# Nanobody swaps against a Gossypium reverse transcriptase zinc-binding domain-containing protein

The target is a reverse transcriptase zinc-binding domain-containing protein from Gossypium.

Target sequence: MGIESFRWLVGNGQSILFWEDAWCGDRPLRVEFPRLFRLALNKKGKVIDFSISKGFKEVNWTDLFSRPLLEREVQMVSSLKEAVSNMILFPEVEDKLLWKHDSK

Starting nanobody, numbered sequentially along the chain: QVQLQESGGGLVQSGGSLRLSCAASRNISRFNNIGWYRQAPGNQRELVASIINRDIEVYVDSVKGRFTISRDIAENTVYLQMNSLNPEDTAVYYCKGGRLRSGTYYTYWGKGTQVTVSS

Predicted structure:
Amino acid sequence: MGIESFRWLVGNGQSILFWEDAWCGDRPLRVEFPRLFRLALNKKGKVIDFSISKGFKEVNWTDLFSRPLLEREVQMVSSLKEAVSNMILFPEVEDKLLWKHDSK
Amino acid sequence: QVQLQESGGGLVQSGGSLRLSCAASRNISRFNNIGWYRQAPGNQRELVASIINRDIEVYVDSVKGRFTISRDIAENTVYLQMNSLNPEDTAVYYCKGGRLRSGTYYTYWGKGTQVTVSS
Repeated sequence: MGIESFRWLVGNGQSILFWEDAWCGDRPLRVEFPRLFRLALNKKGKVIDFSISKGFKEVNWTDLFSRPLLEREVQMVSSLKEAVSNMILFPEVEDKLLWKHDSK
Repeated sequence: QVQLQESGGGLVQSGGSLRLSCAASRNISRFNNIGWYRQAPGNQRELVASIINRDIEVYVDSVKGRFTISRDIAENTVYLQMNSLNPEDTAVYYCKGGRLRSGTYYTYWGKGTQVTVSS
């Protein structure tokens, strides 16, 4: 976790860890959704591994977790889905790692 | 509480140009996406142009080559340069942003600015 001054700009999604890297929002998804991360079946997957047809609109989110979700966890998944659903993967565009200049 | 305020709309002749501005009250570099939608009378609001994945520009086919989205991070402002306007571009143009914060996804809309293209 000592990389809070870096973030990823998504292109093809092949270089970015879905849960661990900062590519969606201000912090890694495991920090934004710690409960969902604990339940996640694929904790080491790349962004592209979670996509269907270069996007996230067709993803069956309930299949990504180790058990049926509680009502509160379903609401968390709804927020996760909205956060990623507008992203599109571009196969010919490389992911870019950017250095943030934000102070703590 | 993010506020988005559009400006730059108006009346313009067919073939003319306008530049829309969307001023944000918070740092726009933190948005997951930010862009422009439009709504003509009797129609649904539709995407015009957006910056997604924090730096990738996407456009609806009908505006490709005529419209350019851009942003100025230091001024917290997103722009839509609209060239070669035609009457079909007449609509209210809305700025929209989305941001994931503390496990919740927030959507923000501006109040809109009218663009009218006369023949």

All structures and effects on binding here are computed predictions, not measurements.

## CDR1 and its neighboring loops

Against the target, the N32->K variant is predicted to perform far worse than the starting design. The binder's N32, in CDR1, only grazes the target's C24, G25 and A83, and with lysine the model finds no reliable docking. A long, charged side chain may be hard to accommodate there.

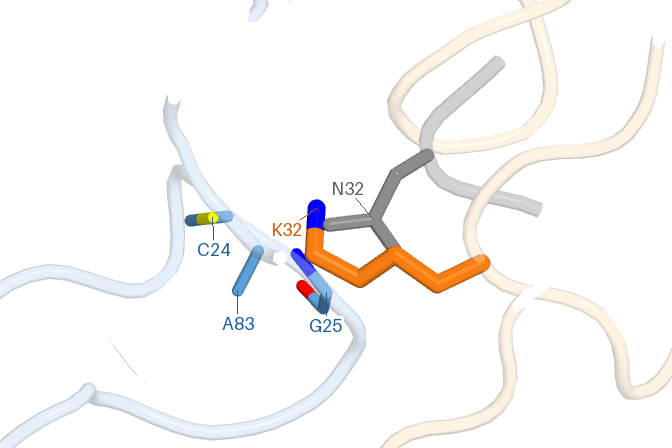
N32->K near the target's C24, G25 and A83, with the old side chain gray, the new one orange and target residues blue. Throughout, dashed lines are the polar contacts of just the one model drawn; the discussion ignores those that don't recur across predictions.

Note on I56->Y + Y105->R: predicted binding goes down sharply. The binder's I56 (CDR2) rests against the target's F90, and its Y105 (CDR3) lies on the helical residues E82 and A83. The variant has no dependable pose, and either swap could be responsible.

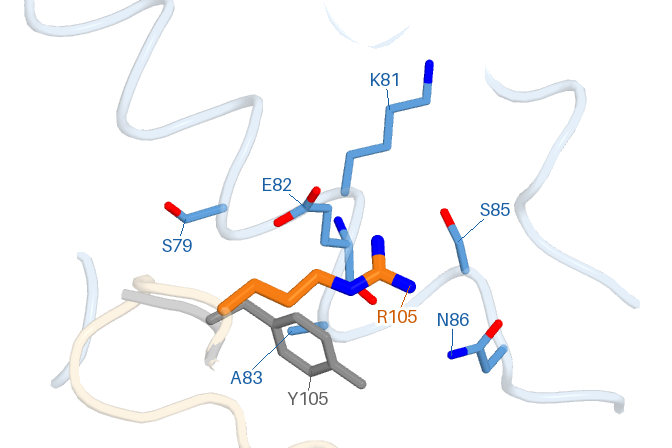
Y105->R laid onto the earlier pose, near the target's S79, E82, A83 and N86.

Let's talk about N53->R + L100->V. The pair badly hurts predicted binding, leaving the placement uncertain. In CDR2, N53 hydrogen-bonds to the backbone of the target's V10 and I88, while L100 in CDR3 nestles against the target's C24, E32, F33 and A83. Arginine may be too long and valine too short, but this round cannot separate them.

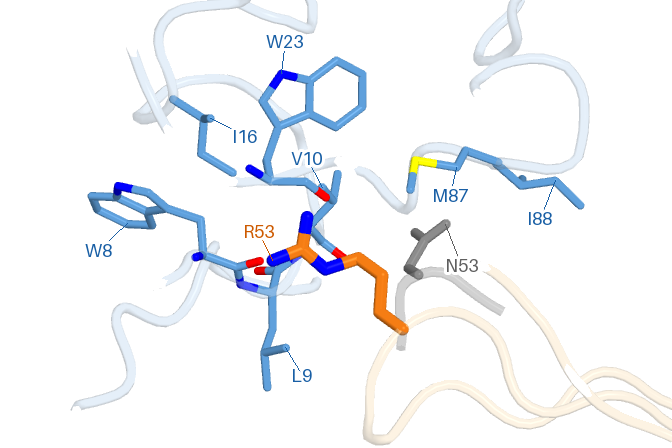
N53->R laid onto the earlier pose, near the target's V10, W23, M87 and I88.

## The CDR2 contact patch

The complex formed by the target and the binder bearing N53->V is likely much looser than with the best design so far, still the starting one. No convincing pose emerges. Valine is close to asparagine in size, but its side chain cannot hydrogen-bond to the target's backbone, which probably explains the loss.

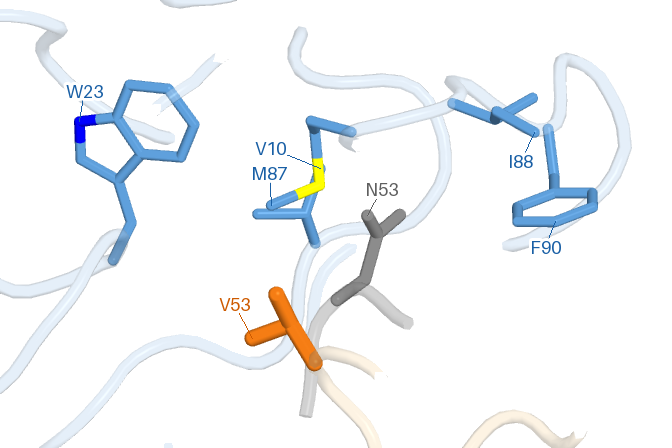
N53->V near the target's V10, W23, M87 and I88.

Against the target, the V58->P variant is expected to perform worse than the best design so far. The binder's V58 merely brushes the target's F90, yet the variant does not dock reliably. So faint a contact explains little; proline may instead disturb the backbone at the end of CDR2.

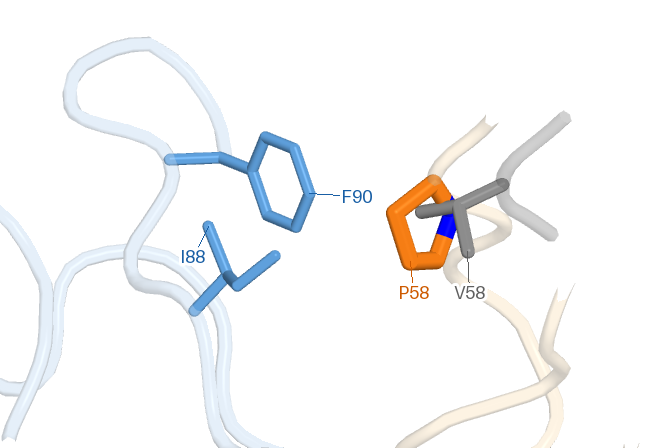
V58->P beside the target's I88 and F90.

## Across the three loops

Note on N32->S: predicted binding stays put. Serine trades light contact with the target's C24, G25 and A83 for equally light contact with M87, and the binder's Y105 gains a hydrogen bond to the target's N86. Asparagine is evidently not essential here, but the swap is not kept.

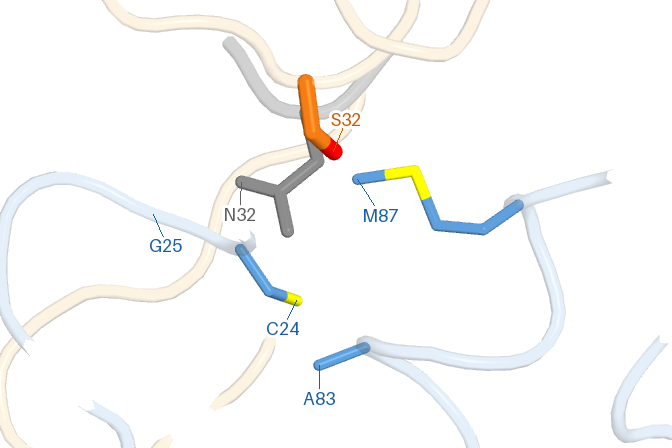
N32->S near the target's C24, G25, A83 and M87.

Let's talk about S29->R + Y105->R. Together they severely hurt predicted binding, and the pose becomes unreliable. The binder's S29 (CDR1) makes a backbone hydrogen bond to the target's R7, so arginine there could bring like charges together. This is also another setback involving Y105->R, though that swap has not been tested alone.

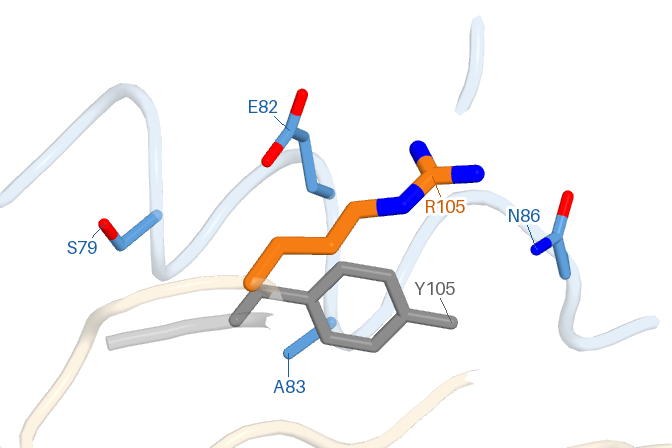
Y105->R laid onto the earlier pose, beside the target's S79, E82, A83 and N86.

The complex with the binder bearing I56->M is likely tighter than with the best design so far. Both side chains lean on the target's F90, so no new contact accounts for the gain. Flexible, unbranched methionine may simply fit that nonpolar surface better. M56 is carried forward.

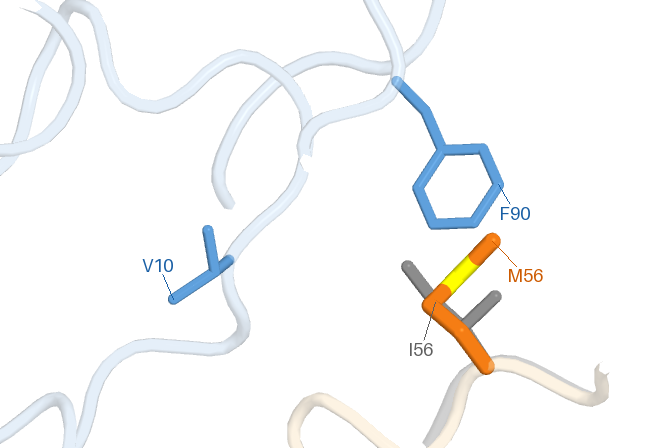
I56->M near the target's V10 and F90.

Against the target, the N32->H + R101->S variant is predicted to outperform the best design so far, and both swaps stay. Where asparagine only skimmed the surface, H32 sits against the target's G25 and D26 and hydrogen-bonds to D26. Position 101, in CDR3, hardly reaches the target's E32 before or after. A compact ring that can also hydrogen-bond seems suited to position 32, but neither swap is isolated.

The pose also shifts. The binder's framework Y37 gains a hydrogen bond to the target's N86, while N53 gives up its bond to the target's V10 and gains ones to R7 and the W23 backbone. The binder's R30 loses its salt bridge with the target's D26, and its I52 leaves the target's I88.

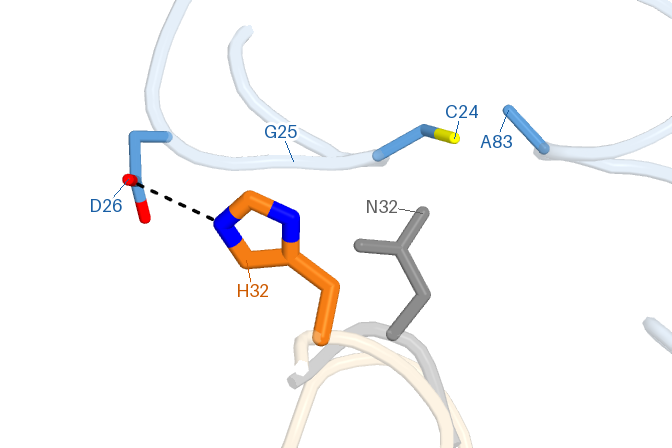
N32->H near the target's C24, G25, D26 and A83.

Note on S102->R: predicted binding is essentially unchanged. This CDR3 position hydrogen-bonds to the target's E32 through its own backbone, which either residue can supply. Arginine forms no salt bridge despite the nearby acid, and serine stays.

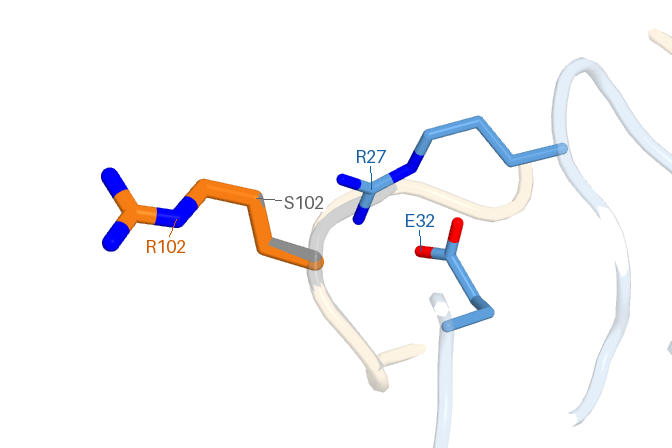
S102->R near the target's R27 and E32.

Let's talk about R30->I. It helps predicted binding and joins the best design so far. Since the pose shift, this CDR1 arginine has had no lasting contact with the target, and isoleucine has none either. The binder's N53 even loses its bond to the target's R7, so the contacts do not explain the improvement.

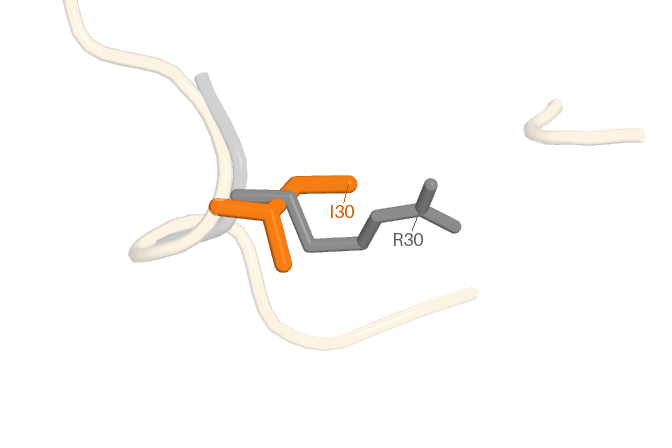
R30->I, with no target residue close enough to be drawn.

## The helix-facing side of CDR3, and CDR2

The complex with the binder bearing Y105->G is likely far looser than with the best design so far. The binder's Y105 now lies across the target's S79, E82 and A83, with a backbone hydrogen bond to S79. With glycine, no trustworthy pose remains. Losing the ring probably removes a broad contact with the helix, and glycine may also make the loop floppier.

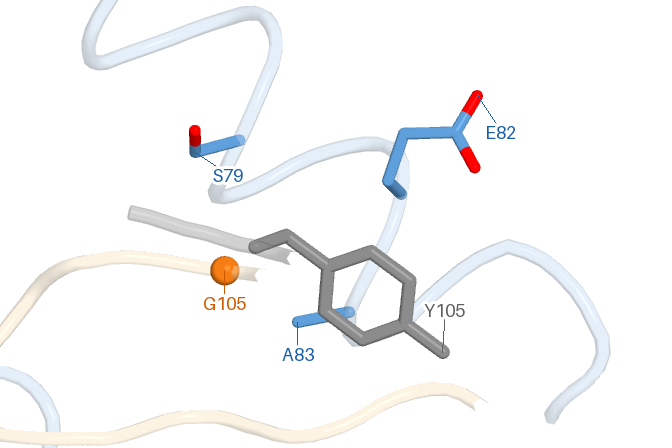
Y105->G laid onto the earlier pose, near the target's S79, E82 and A83.

Against the target, the R54->E + Y105->T variant is predicted to do far worse than the best design so far, with no settled docking. The binder's R54 sits near the target's like-charged R7 but forms a salt bridge with D26. Glutamate might suit R7 while repelling D26, and threonine covers much less helix than tyrosine. Either change could be at fault.

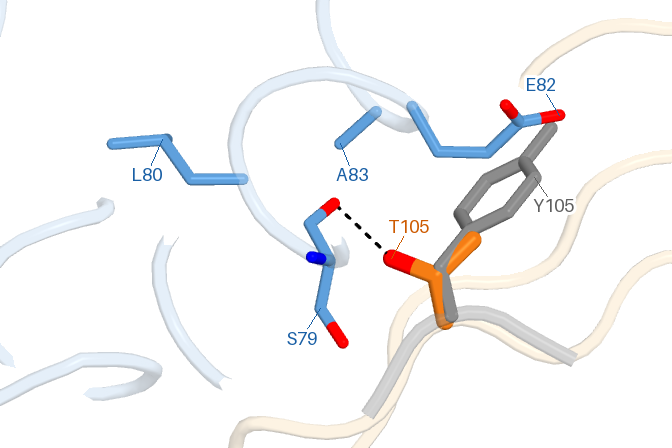
Y105->T near the target's S79, L80, E82 and A83.

Note on N53->V + L100->I: predicted binding drops steeply, and the model cannot place the binder with confidence. N53 now hydrogen-bonds to the backbone of the target's W23 and G25, while L100 presses against the target's E32 and F33. N53->V was already very costly alone, so this says little about isoleucine at 100.

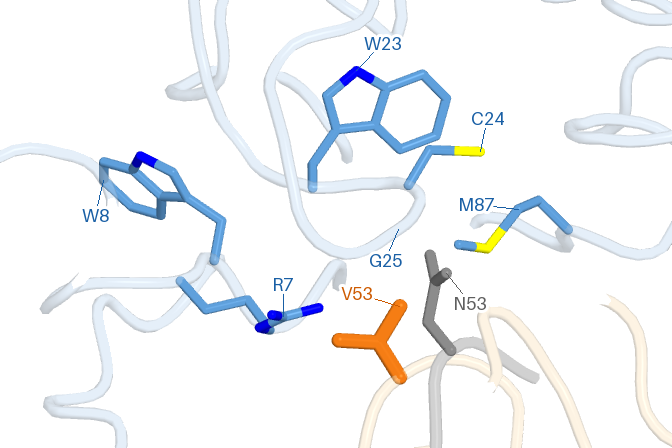
N53->V near the target's W23, C24, G25 and M87.

## CDR1 and CDR2 around the target's G25 and A83

Let's talk about F31->L. It hurts predicted binding, although neither residue at this CDR1 position steadily touches the target. The binder's L100 gains contact with the target's A83, but its N33 loses a hydrogen bond to the A83 backbone and its K96 loses a salt bridge with E82. The phenylalanine may be holding its neighbors in place.

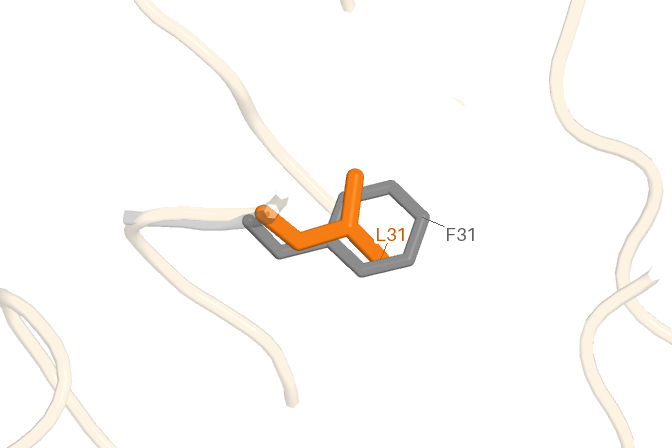
F31->L, with no target residue near enough to show.

The complex with the binder bearing N53->T is likely much looser than with the best design so far, and its pose is uncertain. Threonine is polar, but its short, branched side chain probably cannot bridge the backbone of the target's W23 and G25 as the asparagine amide does. Polarity alone appears insufficient.

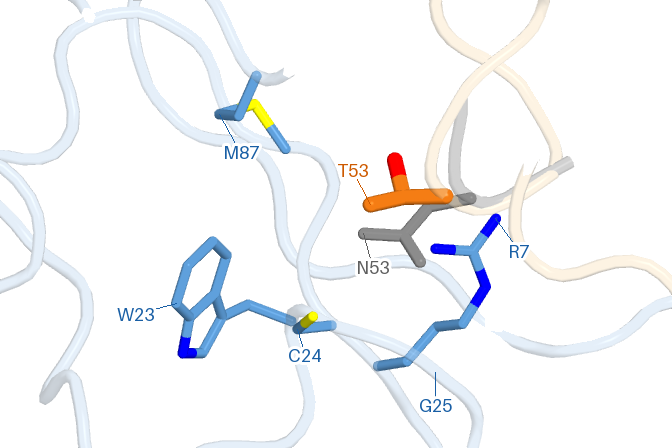
N53->T near the target's W23, C24, G25 and M87.

Against the target, the N33->S variant is predicted to perform better than the best design so far, and it is kept. The binder's N33, in CDR1, hydrogen-bonds to the backbone of the target's A83, whereas serine makes no consistent contact. Next door, H32 leaves the target's G25 and D26, settles against C24 and A83, and takes over the bond to the A83 backbone. The smaller residue plausibly makes room for the histidine.

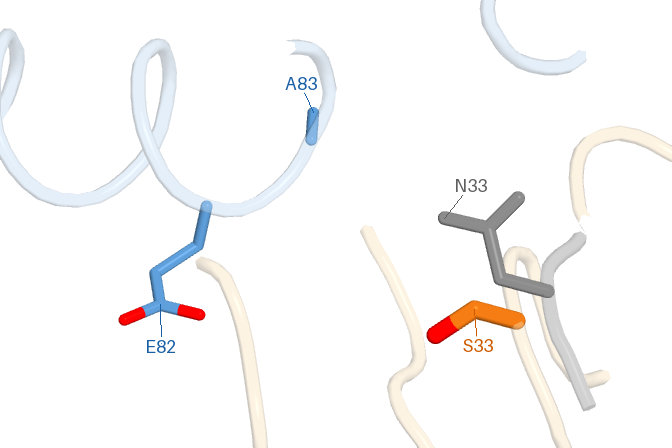
N33->S near the target's E82 and A83.

Note on F31->L, now alongside S33: predicted binding holds about level, and F31 stays. Again, neither side chain has a stable target contact. The earlier penalty may have depended on disturbing the N33 hydrogen bond, which this design no longer has.

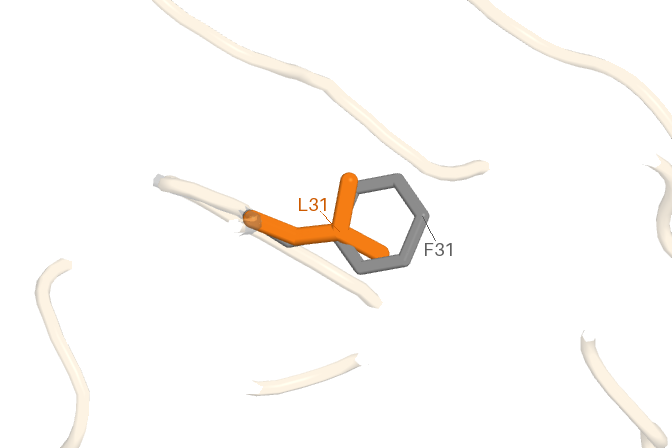
F31->L in the S33 design, with no target residue within drawing range.

## The interface as a whole

The overall best design carries R30->I + N32->H + N33->S + I56->M + R101->S. It is predicted to bind far better than the start, with a confidently modelled interface.

Final sequence: QVQLQESGGGLVQSGGSLRLSCAASRNISIFHSIGWYRQAPGNQRELVASIINRDMEVYVDSVKGRFTISRDIAENTVYLQMNSLNPEDTAVYYCKGGRLSSGTYYTYWGKGTQVTVSS

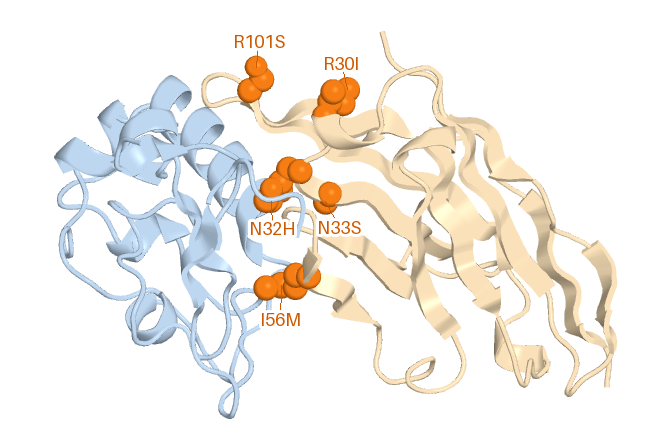
The final complex, with the target pale blue, the binder pale orange and side chains that differ from the start as orange spheres.

The predictions favor keeping two binder anchors: asparagine at 53, bonding to the backbone of the target's W23 and G25, and tyrosine at 105, covering the helix at S79, E82 and A83. They also favor methionine at 56, which ends up against the target's nonpolar V10, M87 and I88. In CDR1 they prefer histidine at 32, against the target's C24 and A83, with a small serine at 33 and, for unclear reasons, isoleucine at 30.

The supporting contacts are less well tested. The binder's R54, D55 and K96 form salt bridges with the target's D26, R7 and E82 respectively, and its Y37 hydrogen-bonds to N86. The binder's L100 lies against the target's E32 and F33, while its S102 and G103 hold E32 through their backbones.

The predictions argue against lysine at 32, proline at 58, valine or threonine at 53 and glycine at 105. Every variant that replaces N53 or Y105 fares far worse in the model, so those two are best left alone.